The target is the ATP synthase F1 complex delta/epsilon subunit N-terminal domain-containing protein from Bacteria candidate phyla.

Target sequence: MQIRPLTLTIKSREGIIFSGAVKTVTSNNERGRFDVLSYHANFISLIKDYVEYVTQDGKKVNLPIRDAVMKINDNKVNVYMGI

Starting minibinder sequence: DPEIEKEVKKQVPIELKELKKFPPLPRKDLKRLIRFLRRVAKDYEKNKLYTTKDSRQYLIEVKANAKALEILLNN

The predicted pose of the binder on its target:
Amino acid sequence: MQIRPLTLTIKSREGIIFSGAVKTVTSNNERGRFDVLSYHANFISLIKDYVEYVTQDGKKVNLPIRDAVMKINDNKVNVYMGI
Amino acid sequence: DPEIEKEVKKQVPIELKELKKFPPLPRKDLKRLIRFLRRVAKDYEKNKLYTTKDSRQYLIEVKANAKALEILLNN
């Protein structure tokens, strides 16, 4: 079984905060904490509180946020930060 | 900004094609997403925040996704 790498792009009114390959992405929505897996179904949701990601070199980053939209299309994770 | 609107019109069918592959969303969730994206776009345009290539693309995608979701909501 082949694992495609996830790509994460976090976009804000000030520009791109992060863009790159990641091992994992975790965030929070109305149903609670959720992890993005390599075989994740396509998904779009309002998210809150944080976006946590692990870069390919293993660095864990927790980015505090207020509100955003996360859109996952195949292996691409896009986060559109709010105000 | 006519150039932004031209780019949004080109982007809407791209976003719509992707979103049609997504699992169906309840109408309540669609409305919340649309409301959020519209609010972000309105603030961006009011404050003229789209002066770089990246911020310009961000605005285009926000507006295009909002419109694509509206199309899904009304169909």

Every structure and outcome here is predicted; none is measured.

The first mutant carries F36L and Y58L, which are predicted to make it bind worse than the starting template. The binder's Phe36 lies against target Leu46, Asp67, Ala68, Val69 and Gly82, and leucine no longer reaches Gly82. Binder Leu58 keeps tyrosine's contacts with target Lys11 and Tyr80 and adds Ser12. Aromatic rings may cover these surfaces more fully.

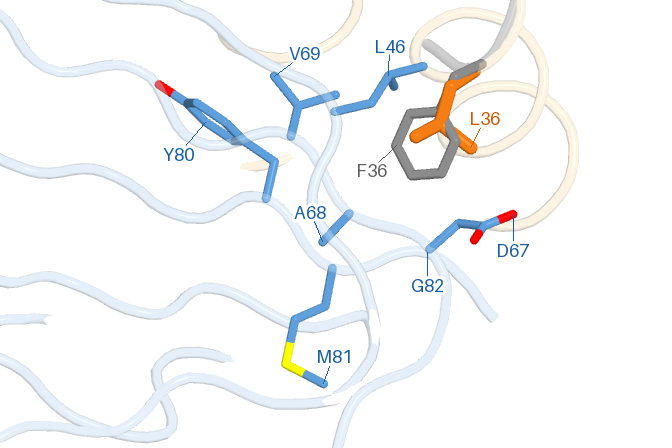
F36L near target Leu46, Val69 and Gly82, with the old side chain gray, the new one orange and target residues blue. Dashes in these pictures mark polar contacts in a single prediction; only those that persist from model to model count as bonds in the text.

With E15K and E18R, the binder is predicted to bind far less tightly. In the template, both helix 1 glutamates form salt bridges with target Lys71, and Glu18 also hydrogen-bonds to target Asn73. The mutant cannot be placed reliably, plausibly because positive charges now face a lysine.

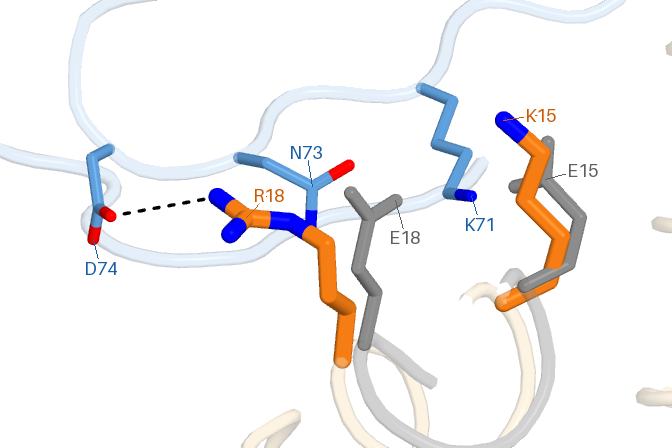
E15K and E18R beside target Lys71 and Asn73.

If Y44R and L69V are tested together, they should come out far behind the template. Binder Tyr44 rests against target Arg13 and hydrogen-bonds to the Ser12 backbone. Arginine bonds to the target's Met81 backbone instead and brings like charge near Arg13. Shortening binder Leu69 removes a glancing contact with target Ile44, and the binder's Leu37 and Asp43 also lose packing. Either mutation could be responsible.

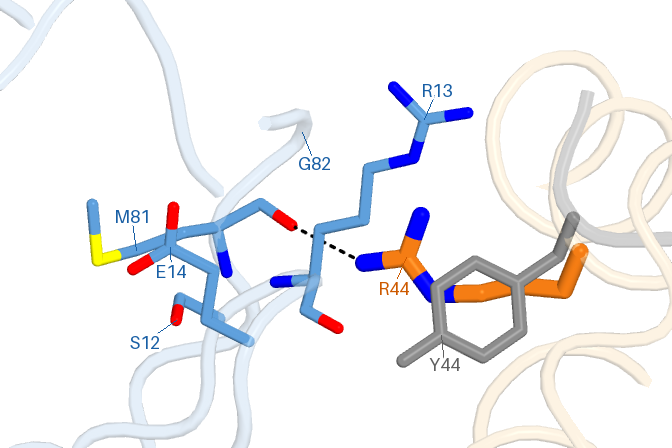
Y44R near target Ser12, Arg13 and Met81.

The binder is altered by L19K and L37V. Its predicted grip is greatly loosened, and no dependable bound arrangement emerges. In the template, Leu19 meets target Ile44 and Leu37 meets target Val69. Putting a charge into one nonpolar contact while shortening the side chain at the other probably undermines hydrophobic packing.

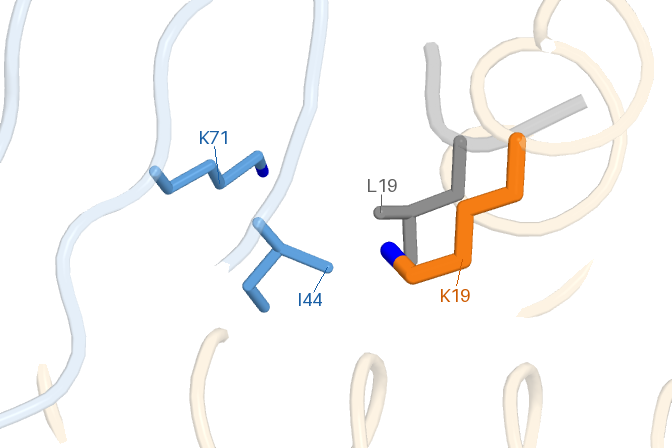
L19K with target Ile44 and Lys71.

Introducing F36W and E61K disfavors binding in the model. Binder Trp36 keeps phenylalanine's neighbors, reaches target Met81 and hydrogen-bonds to Asp67. Binder Lys61, however, gives up glutamate's hydrogen bond to target Tyr80 and sits near the positive Lys11. That repulsion, along with contacts lost by binder Leu37, Tyr44 and Asp54, may outweigh anything the larger ring offers.

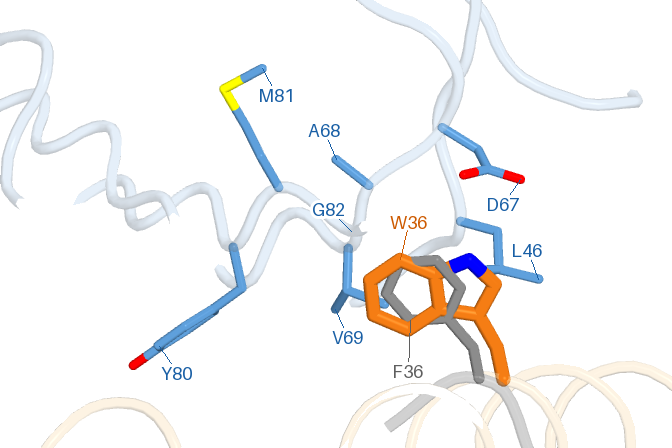
F36W among target Leu46, Asp67, Val69 and Met81.

Together, E15Q and F36L make the binder a poorer predicted partner. Binder Gln15 reduces the salt bridge with target Lys71 to a hydrogen bond, and Leu36 again falls short of target Gly82. The binder's Val40 now reaches that glycine, apparently without making up the difference.

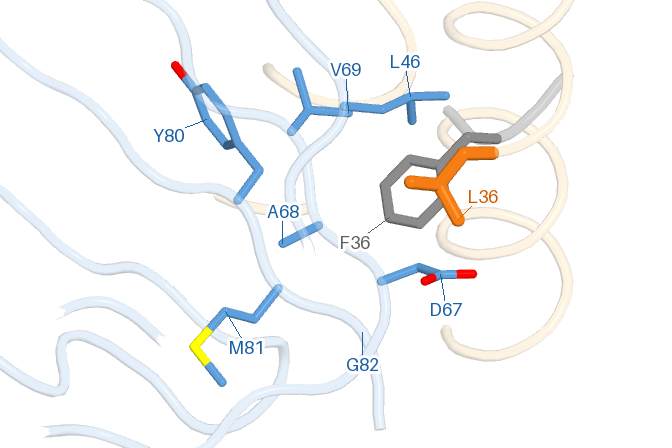
F36L beside target Asp67, Val69 and Gly82.

With E18I and F22V, the modelled binder holds the target more tightly. Binder Ile18 gives up the salt bridge to target Lys71 and the hydrogen bond to Asn73, but still leans on Asn73 and makes a backbone hydrogen bond to Asn42. In the binder's loop, Val22 retains target Asn42, Phe43 and Ile44 while leaving Lys71, and binder Lys21 now reaches Asn42 too. Compact nonpolar side chains may let this segment settle against the strands, though neither mutation is tested alone. This mutant becomes the template.

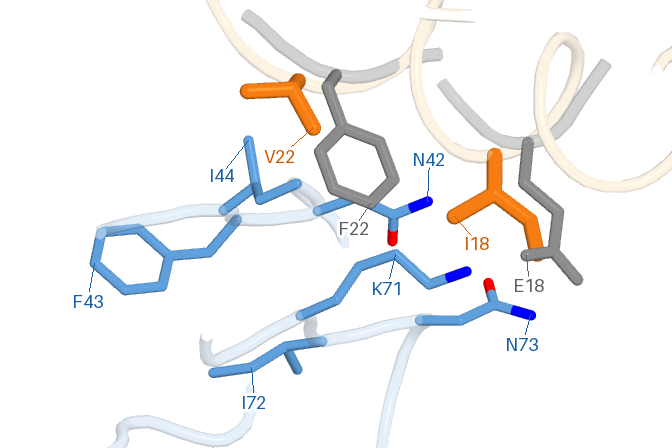
E18I and F22V with target Asn42, Phe43, Ile44, Lys71 and Asn73.

A mutant with L19Q and L25Y is expected to fall far behind the new template. Binder Leu19 contacts both Ile44 and Lys71 of the target, whereas polar glutamine only grazes Ile44. The binder's Asn65 also loses its hold on target Lys71. Loop residue Tyr25 of the binder lies against target Ile44 and hydrogen-bonds to its backbone, seemingly too little compensation.

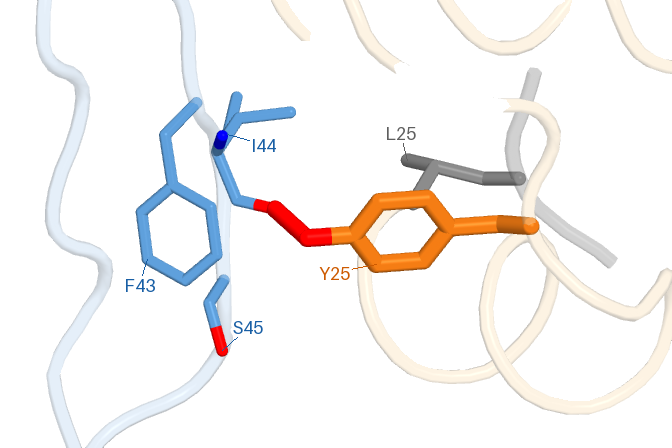
L25Y near target Phe43, Ile44 and Ser45.

The binder next receives L19W and E61Y. Its computed grip is much weaker, and its placement becomes uncertain. Tryptophan may be too bulky for leucine's place against target Ile44 and Lys71. Tyrosine also removes the charge of binder Glu61, which in this template pairs with target Lys11 while hydrogen-bonding to Tyr80.

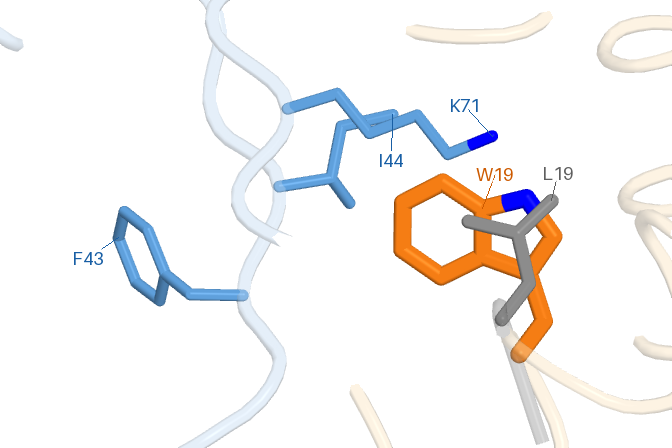
L19W beside target Phe43, Ile44 and Lys71.

The combination of F36K and E61R strongly disfavors predicted binding. Binder Lys36 gains a salt bridge with target Asp67 but leaves Ala68 and Gly82. Binder Arg61 loses the bonds to target Lys11 and Tyr80, merely brushing the latter. A new ion pair seems a poor exchange for an aromatic ring and a well-placed acid.

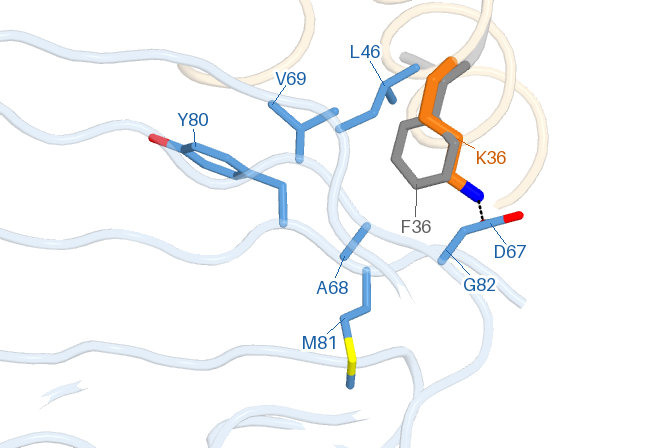
F36K among target Asp67, Ala68, Val69 and Gly82.

Y44R and L49Y leave the binder with about the same predicted affinity. Binder Arg44 loses tyrosine's hydrogen bond to the backbone of target Arg13 and puts like charge beside it, while binder Tyr49 contacts that arginine as leucine does. Y44R is thus tolerated here, unlike in its pairing with L69V. Both the partner mutation and the template differ, and the contacts do not explain the contrast. The template is unchanged.

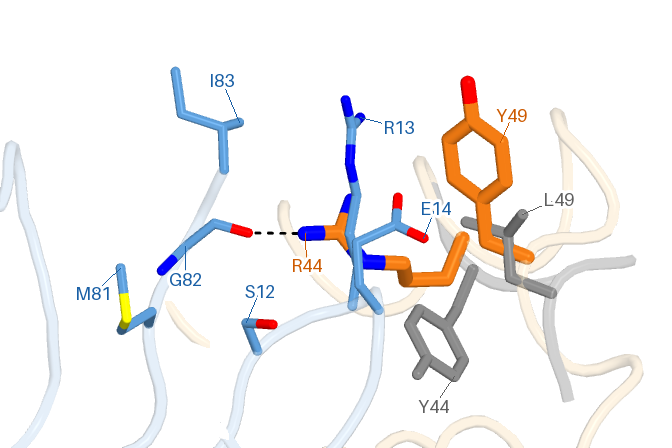
Y44R and L49Y around target Ser12, Arg13 and Glu14.

With L19S and D54G, the binder is expected to hold on less tightly. Binder Ser19 hydrogen-bonds to target Lys71 but abandons Ile44, and glycine removes the contact of binder Asp54 with target Ile16. Despite gains elsewhere, the result again suggests that position 19 needs leucine's nonpolar surface.

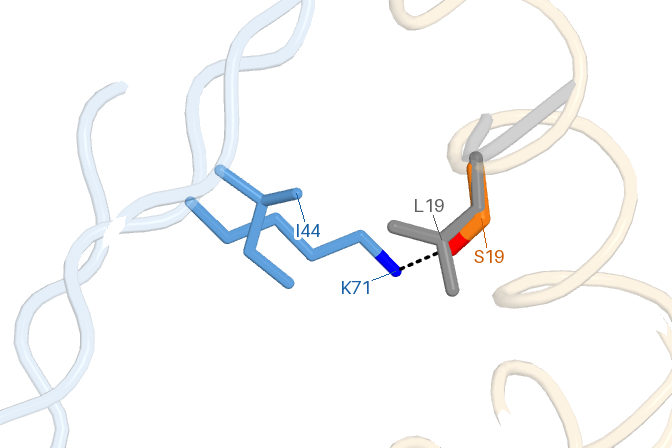
L19S with target Ile44 and Lys71.

If Q11E and N65L are tested, they should come out about level with the template. Binder position 11 has no lasting target contact in either form. Binder Leu65 loses asparagine's hydrogen bond to target Lys71 but stays against it and reaches Ile44, perhaps an even trade. Neither mutation is kept.

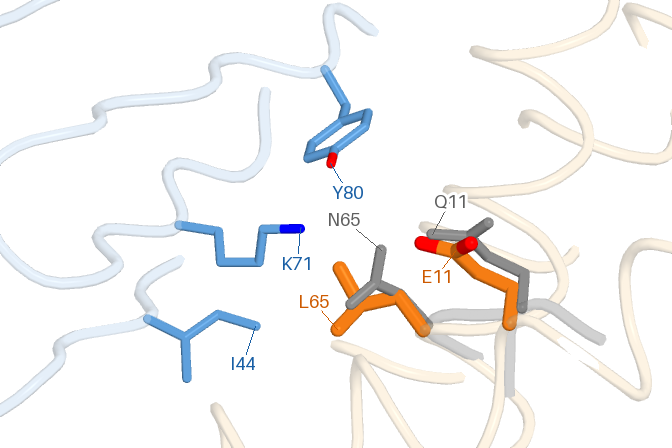
Q11E and N65L, shown with target Ile44, Lys71 and Tyr80.

The binder is altered by V22W and N65M, and its modelled grip loosens sharply. Binder Trp22 meets the same target residues as valine, Asn42, Phe43 and Ile44, so any cost of its bulk is not evident from the contacts. Binder Met65 reaches target Tyr80 and loses the hydrogen bond to Lys71. Since N65L loses that bond without evident harm, poor fit of the larger side chains is a likelier cause.

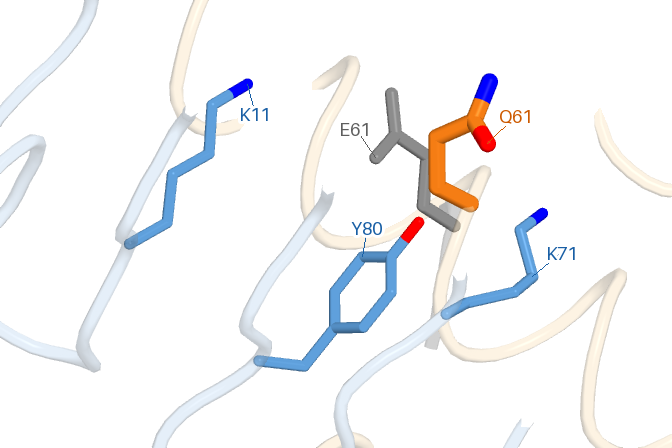

E61Q near target Lys11, Lys71 and Tyr80.D43E and E61Q, a pair tried on the same template just before V22W and N65M, disfavor predicted binding. Binder Glu43 preserves aspartate's salt bridge to target Arg13 and its contact with Ile83. Binder Gln61 stays against target Tyr80 but loses both the hydrogen bond to it and the salt bridge to Lys11, which points to the acid at position 61 as the likelier loss.

Neither that pair nor V22W with N65M is carried forward, so the template keeps its compact Val22.

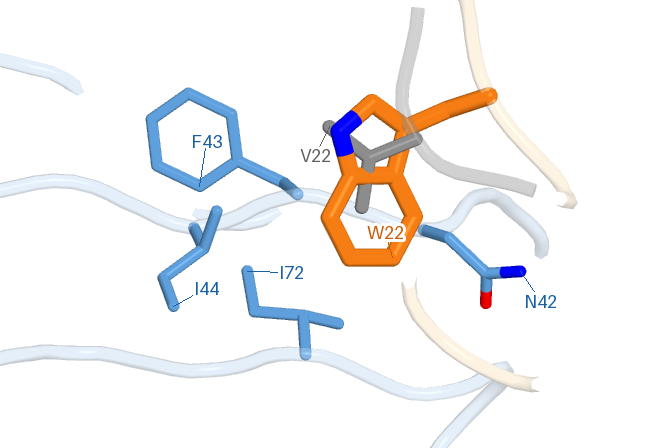
V22W beside target Asn42, Phe43 and Ile44.

L19K and L69K make the binder bind far worse in the prediction, leaving no trustworthy placement. Both replace leucines near target Ile44, although binder Leu69 only skims it. Lysines probably suit this nonpolar patch badly, especially with target Lys71 nearby.

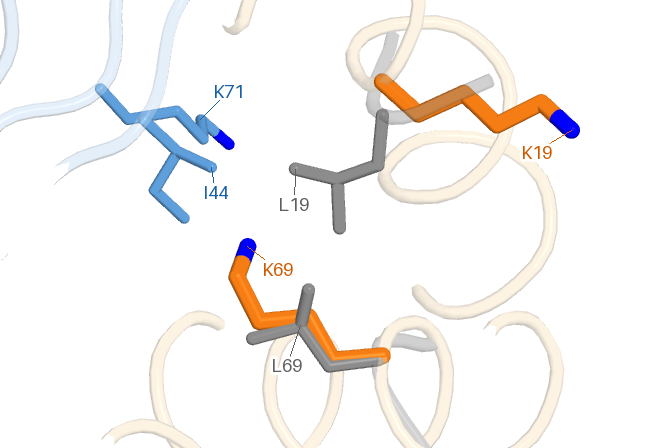
L19K and L69K laid onto the template's pose, with target Ile44 and Lys71.

With L37F and Y44M, the binder is predicted to bind more tightly. Binder Phe37 keeps leucine's contact with target Val69 and extends to Tyr80. Binder Met44 still lies along target Arg13, without tyrosine's hydrogen bond. The binder's Ile18, Phe36 and Val40 gain target Lys71, Tyr80 and Gly82 respectively, while its Leu33, Asp54 and Asn65 lose some packing. Fuller nonpolar coverage by helix 2 may explain the gain, which belongs to the pair. Both mutations are kept.

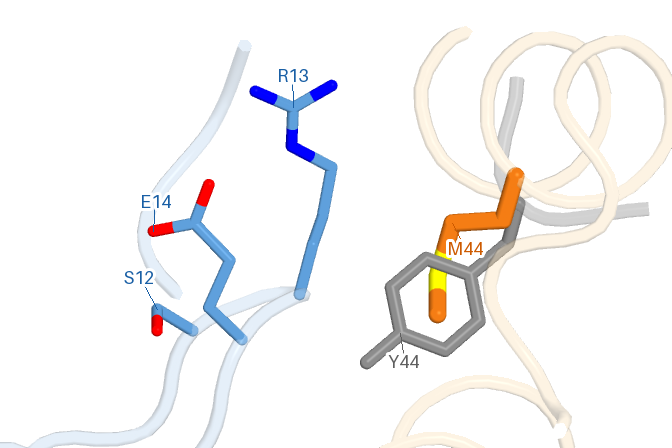
Y44M with target Ser12, Arg13 and Glu14.

This last mutant is the best design overall, carrying E18I, F22V, L37F and Y44M. It is predicted to bind far better than the start, with a confidently modelled interface.

Final sequence: DPEIEKEVKKQVPIELKILKKVPPLPRKDLKRLIRFFRRVAKDMEKNKLYTTKDSRQYLIEVKANAKALEILLNN

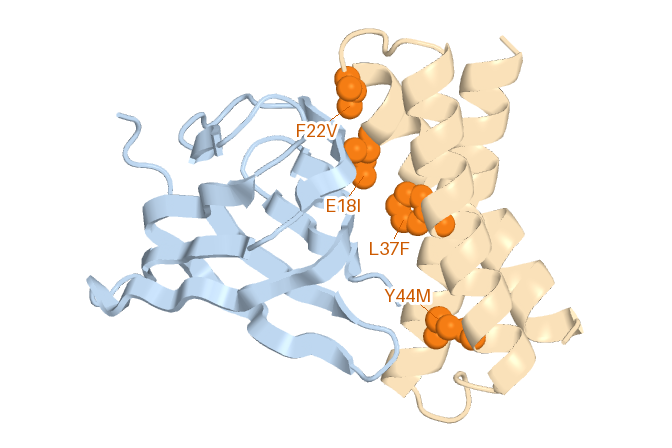
The final complex, with the target pale blue, the binder pale orange and side chains that differ from the start as orange spheres.

The predictions favor a binder that covers the target's Ile44, Leu46, Val69 and Tyr80 with nonpolar side chains: leucines at binder positions 19 and 33, phenylalanines at 36 and 37, and tyrosine at 58. They also favor compact Ile18 and Val22 near target Asn73 and Asn42, and Met44 along target Arg13. Around this core, binder Glu15, Asp43 and Glu61 pair with target Lys71, Arg13 and Lys11, while binder Arg32 and Arg39 pair with target Glu30 and Asp67.

Because the mutations come in pairs, preferences at single positions remain inferences. The predictions argue most consistently against polar, charged or oversized replacements for binder Leu19, against replacing Phe36, and against removing the negative charge at binder positions 15 and 61.